Minibinder variants against an Actinomycetes cysteine dioxygenase

The target was cysteine dioxygenase from Actinomycetes, possibly a single domain of it, with the sequence: MSPSVRVDLAEIVRDIAADVSRWRPLVRFDETERWYTRLAVADDYEVWLLGWLPGQRTGIHDHGGSAGAFAVAQGQVREDTVDQPWSEDLPGQRVTLSRTHLSTGVTRRFDGRHVHEVVNDGPVPAVTVHAYTPALDSMSRYRLESGILALTTSERAGDDW

The starting design was a 63-residue minibinder: MEDESEQRYRRLYDAALELFGGNERIAERVVEATLEYLEDNDGYELSDFDRILDLYEALRRRQ

In silico complex, binder last:
């Protein structure tokens, strides 16, 4: 098989999420915003652990060109994905969103163009594991107004995510 | 004296409070989010509330 099988972000996050001993002692929850911490940093990827109280969300964002994956370790989350094709170079473009509910054990993978929001829209705490390649260097955030994505902020590594 | 809704409210709050180490702010958030969740889902029934309460009590026991 090709060497690309050696670094499969979806497999990484799935394996961590399925092994409670690797995340339950570490996970926390914050009453004002979703909680996060970095679990690992490797040469070409990083892994994050997130804790979500009911109602907590990321806001619509991209990943600065990084590809990624995430897995649900506990509870459920909703992913709203901006449908392709979409380009920040075409201001005023109307977009549509695809909504998917993800239960414990489910994994999502995505390429560097992915724009989405993740929400704990269920009634119990959720835990997710996320990985990115290359490690996150930047992130832009968007607001959806009347079907149009509007850039609100752009952030660099070392800022709050 | 107290209505049934108020007693359910209290039970969920207490379960969440214990689950999160006495953090009243998180416990309040849990109750608010649960009520919003139930209102947003058509077909809400009292058994749905009790199921959520059971989930919080089960999570607490795994602490």
């Amino acid at each position: 098989m090709s060497p690309s099988v050696r670094v499969d972000l979806a497999e990484i996050v799935r394996d961590i999420a399925a092994d409670v001993s690797r995340w339950r002692p570490l996970v926390r929850f914050d009453e004002t915003e979703r909680w996060y911490t970095r679990l690992a940093v490797a040469d070409d990827y990083e892994v994050w652990l997130l804790g979500w109280l009911p109602g907590q969300r990321t806001g619509i964002h991209d990943h600065g060109g990084s590809a990624g994956a995430f897995a649900v370790a506990q509870g459920q989350v909703r992913e709203d994905t901006v449908d392709q094709p979409w380009s920040e170079d075409l201001p005023g473009q109307r977009v549509t969103l695809s909504r998917t509910h993800l239960s414990t054990g489910v994994t999502r993978r995505f390429d560097g163009r992915h724009v989405h929001e993740v929400v704990n829209d269920g009634p119990v705490p959720a835990v997710t594991v996320h990985a990115y390649t290359p490690a996150l260097d930047s992130m832009s955030r968007y607001r959806l107004e009347s079907g149009i994505l509007a850039l609100t902020t752009s952030e660099r590594a070392g800022d709050d995510w | 004296m107290e209505d049934e809704s108020e007693q359910r409210y209290r039970r969920l709050y207490d379960a969440a409070l214990e689950l999160f180490g006495g953090n009243e702010r998180i416990a309040e958030r849990v109750v608010e989010a649960t009520l919003e969740y139930l209102e947003d889902n058509d077909g809400y029934e009292l058994s749905d509330f009790d199921r959520i309460l059971d989930l919080y009590e089960a999570l607490r026991r795994r602490q």

All structures and binding outcomes below came from a prediction model and were not measured.

The first variant carried Y56I, and its modelled interaction was weaker than that of the starting design. Tyr56, in the binder's third helix, had lain across the target's Pro123, Val124 and Pro125 and formed a hydrogen bond to the Pro123 backbone. With isoleucine there, the binder could not be placed reliably. A short, branched side chain probably could not cover this nonpolar loop as a flat ring did.

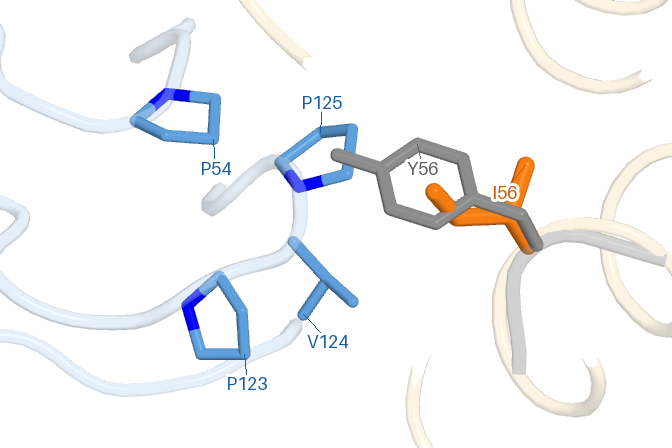
Y56I laid onto the earlier pose near target Pro123, Val124 and Pro125, with the old side chain gray, the new one orange and target residues blue. Only one of the repeated predictions is pictured each time, with dashes for its possible hydrogen bonds; the text counts only contacts that most of the models share.

Y37F combined with Y56F also weakened the modelled interaction. Tyr37, in the second helix, had rested against target Pro123, the residue to which Tyr56 was hydrogen-bonded. Both rings remained but lost their hydroxyls, and the binding position became uncertain. At least one hydroxyl may have mattered, though the pair could not show which.

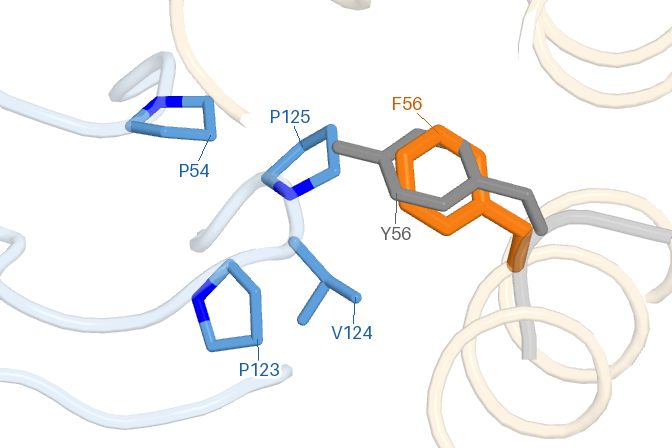
Y56F beside target Pro54, Pro123, Val124 and Pro125.

With Y37G alone, the modelled interaction got weaker, and no dependable complex emerged. Aromatic rings stack well against proline, and glycine left nothing to meet target Pro123. Its flexibility may also have loosened the second helix.

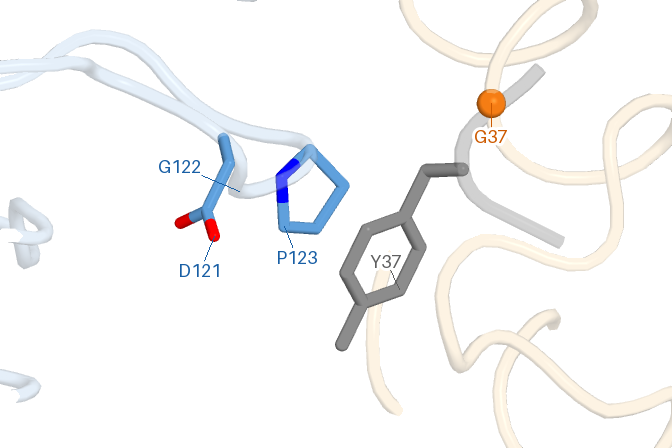
Y37G beside target Asp121, Gly122 and Pro123.

A variant combining F20H, A33M, T34V and L55M gave a weaker modelled interaction than the starting design. Phe20, in the first helix, had sat against the target's Phe29, Leu53 and Pro125, and Ala33 against its Pro54. The binder's Thr34 and Leu55 had only grazed target Pro123 and Val124, respectively. The variant had no clear docking position. Polar histidine in a hydrophobic patch and bulky methionine in place of alanine were both plausible causes, but neither was isolated.

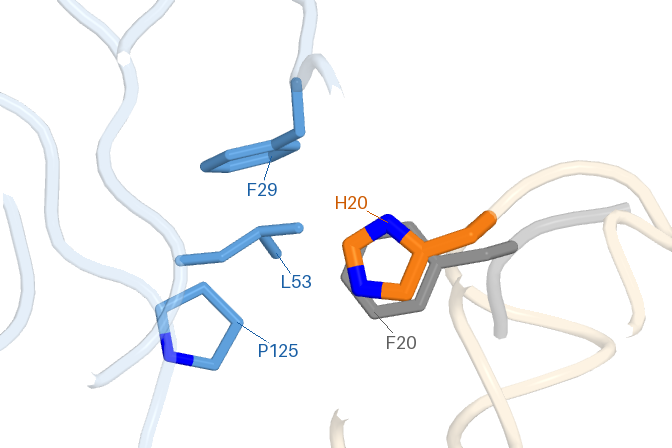
F20H beside target Phe29, Leu53 and Pro125.

Pairing L55M with Y56V weakened the modelled interaction and left the placement in doubt. Leu55 had contributed little at target Val124, whereas Tyr56 had spanned Pro123 to Pro125. Valine resembles the isoleucine tried earlier, so losing the ring was the likelier cause.

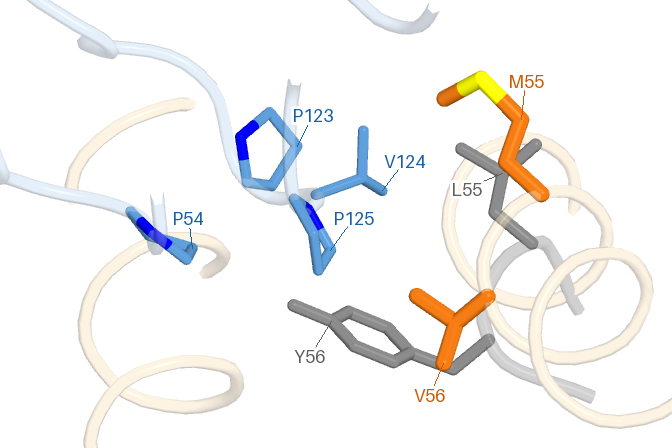
Y56V and L55M beside target Pro54, Pro123, Val124 and Pro125.

The modelled interaction was weaker for Y56V with L59T. Leu59, about a turn beyond Tyr56, had brushed the target's Gln74, Val124 and Pro125. Both mutations put smaller, beta-branched residues into the third helix, which probably withdrew nonpolar surface from the target loop. The model found no convincing arrangement.

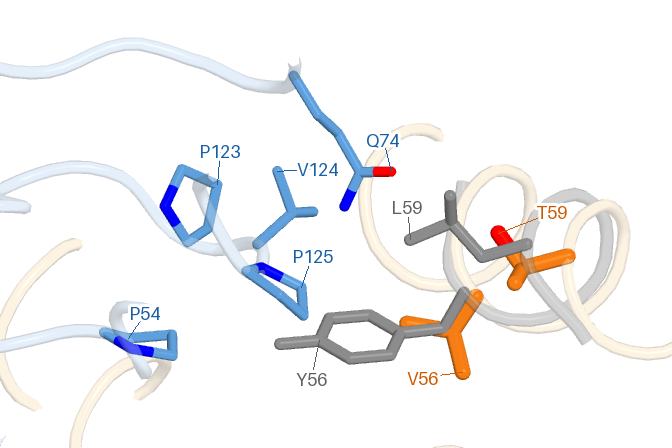
Y56V and L59T laid onto the earlier pose near target Gln74, Pro123, Val124 and Pro125.

I26V together with Y37F made the modelled interaction weaker. Ile26, in the second helix, had contacted target Glu31 and Leu53, while Tyr37 met Pro123. The mutations removed only a methylene group and a hydroxyl, yet the complex could no longer be predicted with confidence. Either loss could have been responsible.

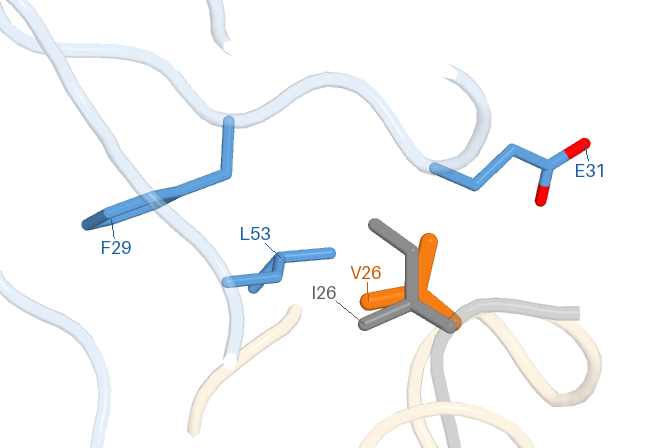
I26V beside target Phe29, Glu31 and Leu53.

For F20D with R29Q, the modelled interaction got weaker and the binder's location was unresolved. Aspartate brought a charge to where Phe20 had met target Phe29, Leu53 and Pro125, and burying a charge is costly. The binder's Arg29 had hydrogen-bonded to the backbone of target Pro54, which the shorter glutamine may not have reached.

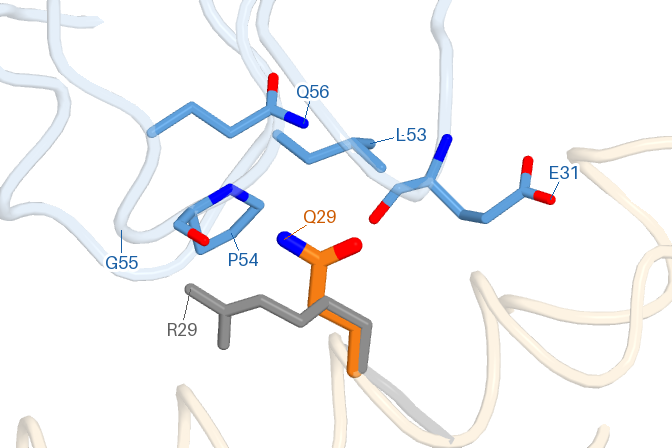
R29Q laid onto the earlier pose near target Glu31, Leu53, Pro54 and Gln56.

Y37N on its own gave a weaker modelled interaction, with no trustworthy placement. Asparagine can form hydrogen bonds but has no broad face to set against target Pro123. Together with the glycine result, this suggested that the size and ring of Tyr37 mattered.

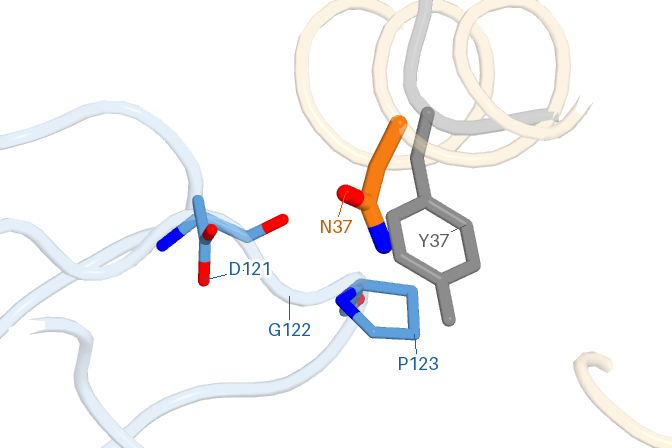
Y37N laid onto the earlier pose near target Asp121, Gly122 and Pro123.

Introducing F20Q and Y56R weakened the modelled interaction. The two aromatic residues had shared target Pro125, with Phe20 extending to Phe29 and Leu53, and Tyr56 to Pro123 and Val124. Flexible polar side chains presumably suited this hydrophobic surface poorly, and no firm binding mode was found. The starting design was still the running best.

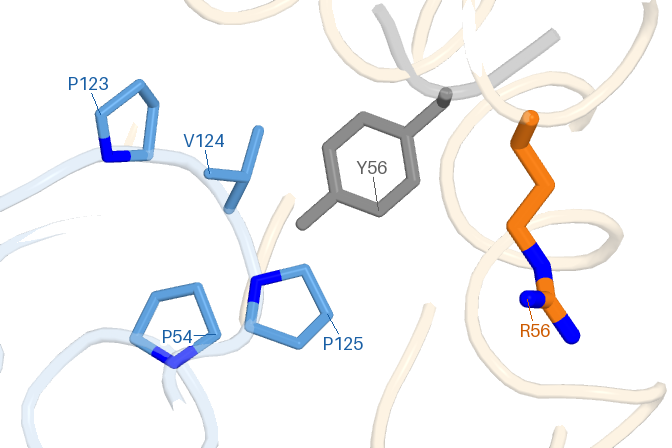
Y56R laid onto the earlier pose near target Pro54, Pro123, Val124 and Pro125.

With L55Q, the modelled interaction got stronger, and the variant became the running best. Leu55 had only skimmed target Val124, whereas Gln55 settled against it. Glutamine has a polar tip, but its longer reach and unbranched stem may have fitted the edge of the interface better. Farther along the third helix, the backbone of Arg62 gained a hydrogen bond to target Arg24.

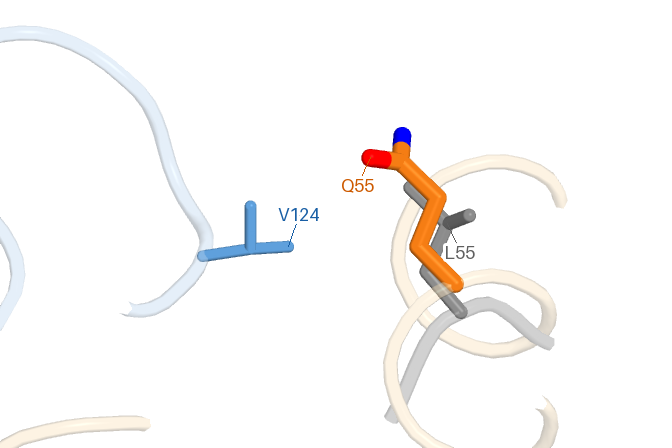
L55Q beside target Val124.

Adding L19M and I26V to that design made the modelled interaction much weaker, and the binder lost its defined position. Leu19, in the first helix, had made no consistent contact with the target, while Ile26 had been nestled against target Phe29 and Leu53. I26V had now appeared in two weaker variants, hinting that valine was too short, although it was never tried alone.

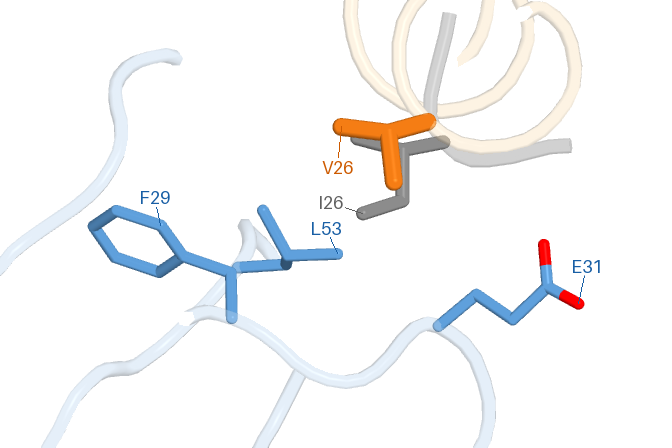
I26V beside target Phe29, Glu31 and Leu53.

A33G made the modelled interaction much stronger and was carried forward with Gln55. Ala33 had pressed against target Pro54, which Gly33 only brushed. Its neighbours gained, however: the binder's Val30 met target Leu53, and Thr34 both contacted Pro123 and hydrogen-bonded to its backbone. Leu59 lost its contact with target Pro125. Glycine usually destabilizes a helix, but here removing a methyl group apparently let the second helix sit closer to the target.

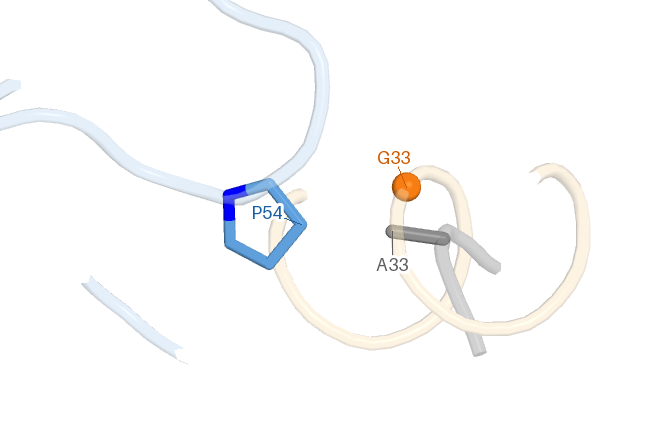
A33G beside target Pro54.

The modelled interaction became much weaker with L59P. In the running best, Leu59 had leaned on target Gln74 and Val124, but the variant could not be docked reliably. Proline has less reach and lacks the backbone NH that a helix needs, so it probably also distorted the segment carrying Gln55 and Tyr56.

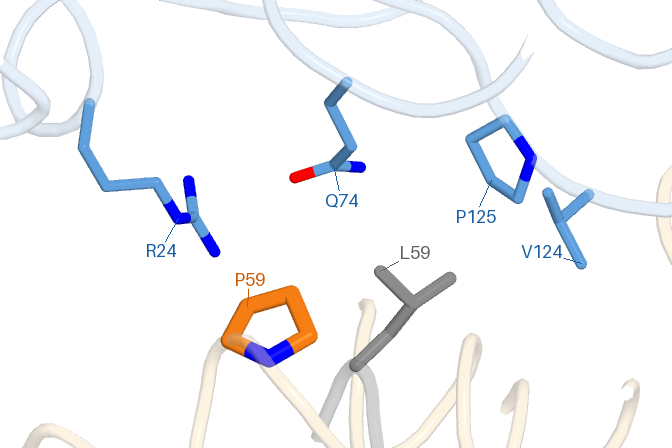
L59P beside target Arg24, Gln74, Val124 and Pro125.

L19K, V30E, I52S and Q63H together gave a much weaker modelled interaction. The binder's Val30 had been in contact with target Leu53, and Ile52 with Pro123. Leu19 had lightly touched target Pro125, and the terminal Gln63 had done the same at Arg24. Three hydrophobic residues became charged or polar beside nonpolar partners, which could explain why no clear complex formed, though their separate effects were unknown.

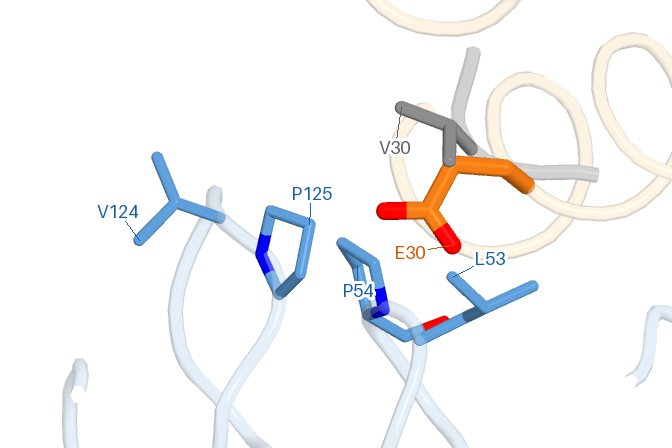
V30E laid onto the earlier pose near target Leu53 and Pro54.

R25Y alone left the modelled interaction much weaker and the binder's orientation uncertain. Arg25, early in the second helix, had lain along target Glu31. Tyrosine replaced a flexible, positive side chain with a stiff, neutral ring, probably a poor partner for that acidic residue.

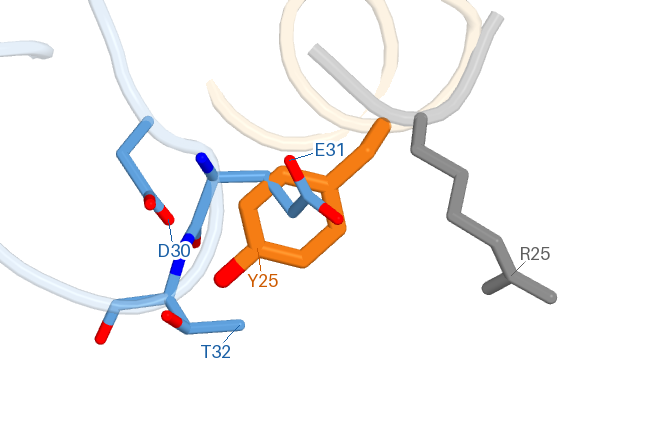
R25Y beside target Asp30, Glu31 and Thr32.

A variant with L19W, R29Y, T34E and Y56F had a much weaker modelled interaction than the running best. The binder's Arg29 had run along target Glu31 and Leu53 and hydrogen-bonded to the Pro54 backbone. Thr34 and Tyr56 had each bonded to the backbone of target Pro123, and Leu19 had grazed Pro125. The mutations altered all these hydrogen-bonding side chains and added a bulky tryptophan. No credible placement remained, and the cause could not be narrowed to one change.

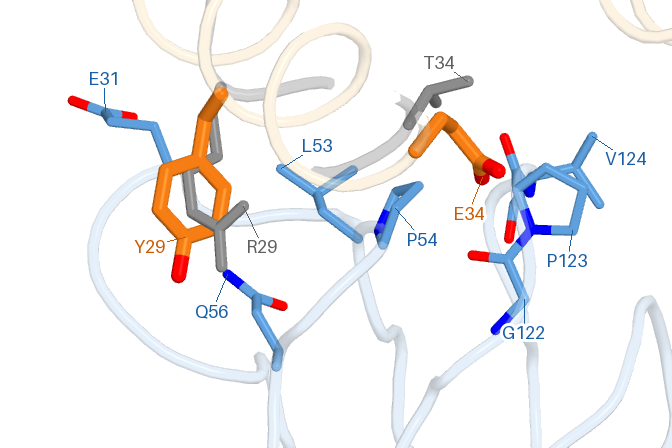
R29Y and T34E laid onto the earlier pose near target Glu31, Leu53, Pro54 and Pro123.

Combining V30A and R62E strengthened the modelled interaction, and both joined the running best. Val30 had rested on target Leu53, whereas Ala30 only skimmed Leu53 and Pro54. Glu62 approached target Arg24 loosely, without the backbone hydrogen bond that Arg62 had made. Leu19 gained a firmer contact with target Pro125, and Tyr56 lost its hydrogen bond to Pro123. These contacts did not clearly explain the gain. Alanine may have allowed a closer fit, or glutamate may have relieved repulsion between the two arginines.

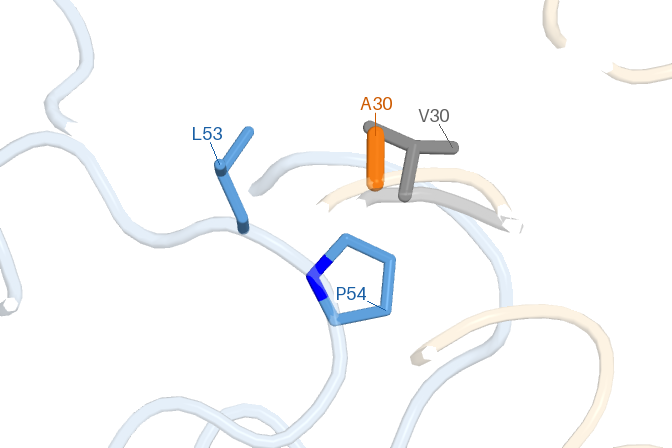
V30A beside target Leu53 and Pro54.

With D3T, R25K, L46P and Q55M, the modelled interaction got stronger, and all four mutations were kept. Binder positions 3 and 46 had no lasting target contact before or after. Lys25 stayed against target Glu31 and kept the positive charge, but lacked the salt bridge that Arg25 had formed in the preceding best design. Met55 retained the contact that Gln55 had made with target Val124 and extended it to Pro123. A long, unbranched, nonpolar side chain plausibly suited that loop, although its contribution was not isolated. Met55 had also appeared in two weaker variants, where the accompanying mutations may have been the cause.

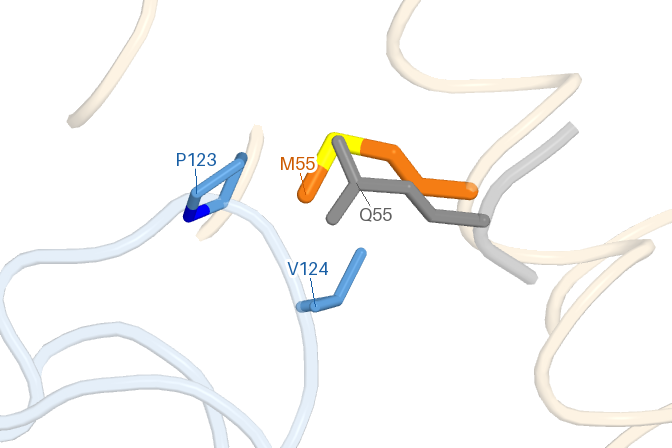
Q55M beside target Pro123 and Val124.

That variant was the best overall. It differed from the start by D3T, R25K, V30A, A33G, L46P, L55M and R62E, and had a much stronger modelled interaction and a confidently predicted interface. Its sequence was: METESEQRYRRLYDAALELFGGNEKIAERAVEGTLEYLEDNDGYEPSDFDRILDMYEALRREQ

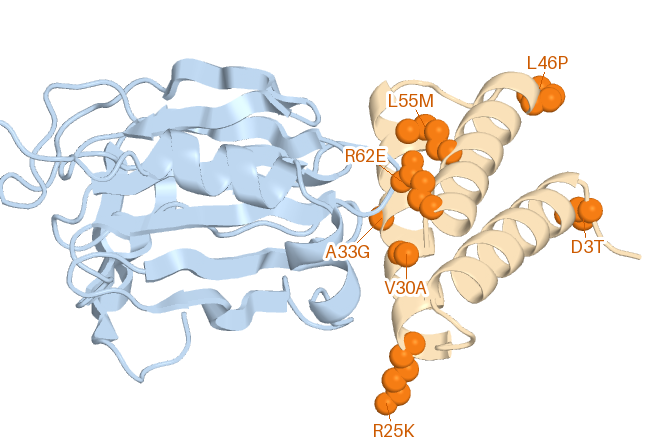
The whole final complex, with the target pale blue, the binder pale orange and side chains that differ from the start as orange spheres.

Overall, the predictions favored a binder that covered the target's Pro123, Val124 and Pro125 loop and the adjoining Phe29 and Leu53 with aromatic and hydrophobic side chains. On the binder, Tyr37 met the target stretch from Asp121 to Pro123, Tyr56 lay over Val124 and Pro125, and Phe20 linked Pro125 to Phe29 and Leu53. Tyr56 stayed in contact without its hydrogen bond, suggesting that the ring mattered more. Leu19, Ile26, Ile52 and Leu59 completed the nonpolar surface, and position 55 did well with unbranched glutamine or methionine.

Along the second helix, the predictions favored small residues facing target Leu53 and Pro54, most clearly glycine at 33 and less certainly alanine at 30. The binder's Arg29 and Thr34 supplied hydrogen bonds to the target backbone at Pro54 and Pro123. At the edges, the preferred design had complementary charges: arginine or lysine at 25 beside target Glu31, and Glu62, which formed a salt bridge with target Arg24 in the final model.

The predictions disfavored small replacements for Tyr37 or Tyr56, tyrosine at 25 and proline at 59. Polar or charged residues at 20, 30 or 52 and valine at 26 also looked best avoided, though that evidence came only from combined mutations.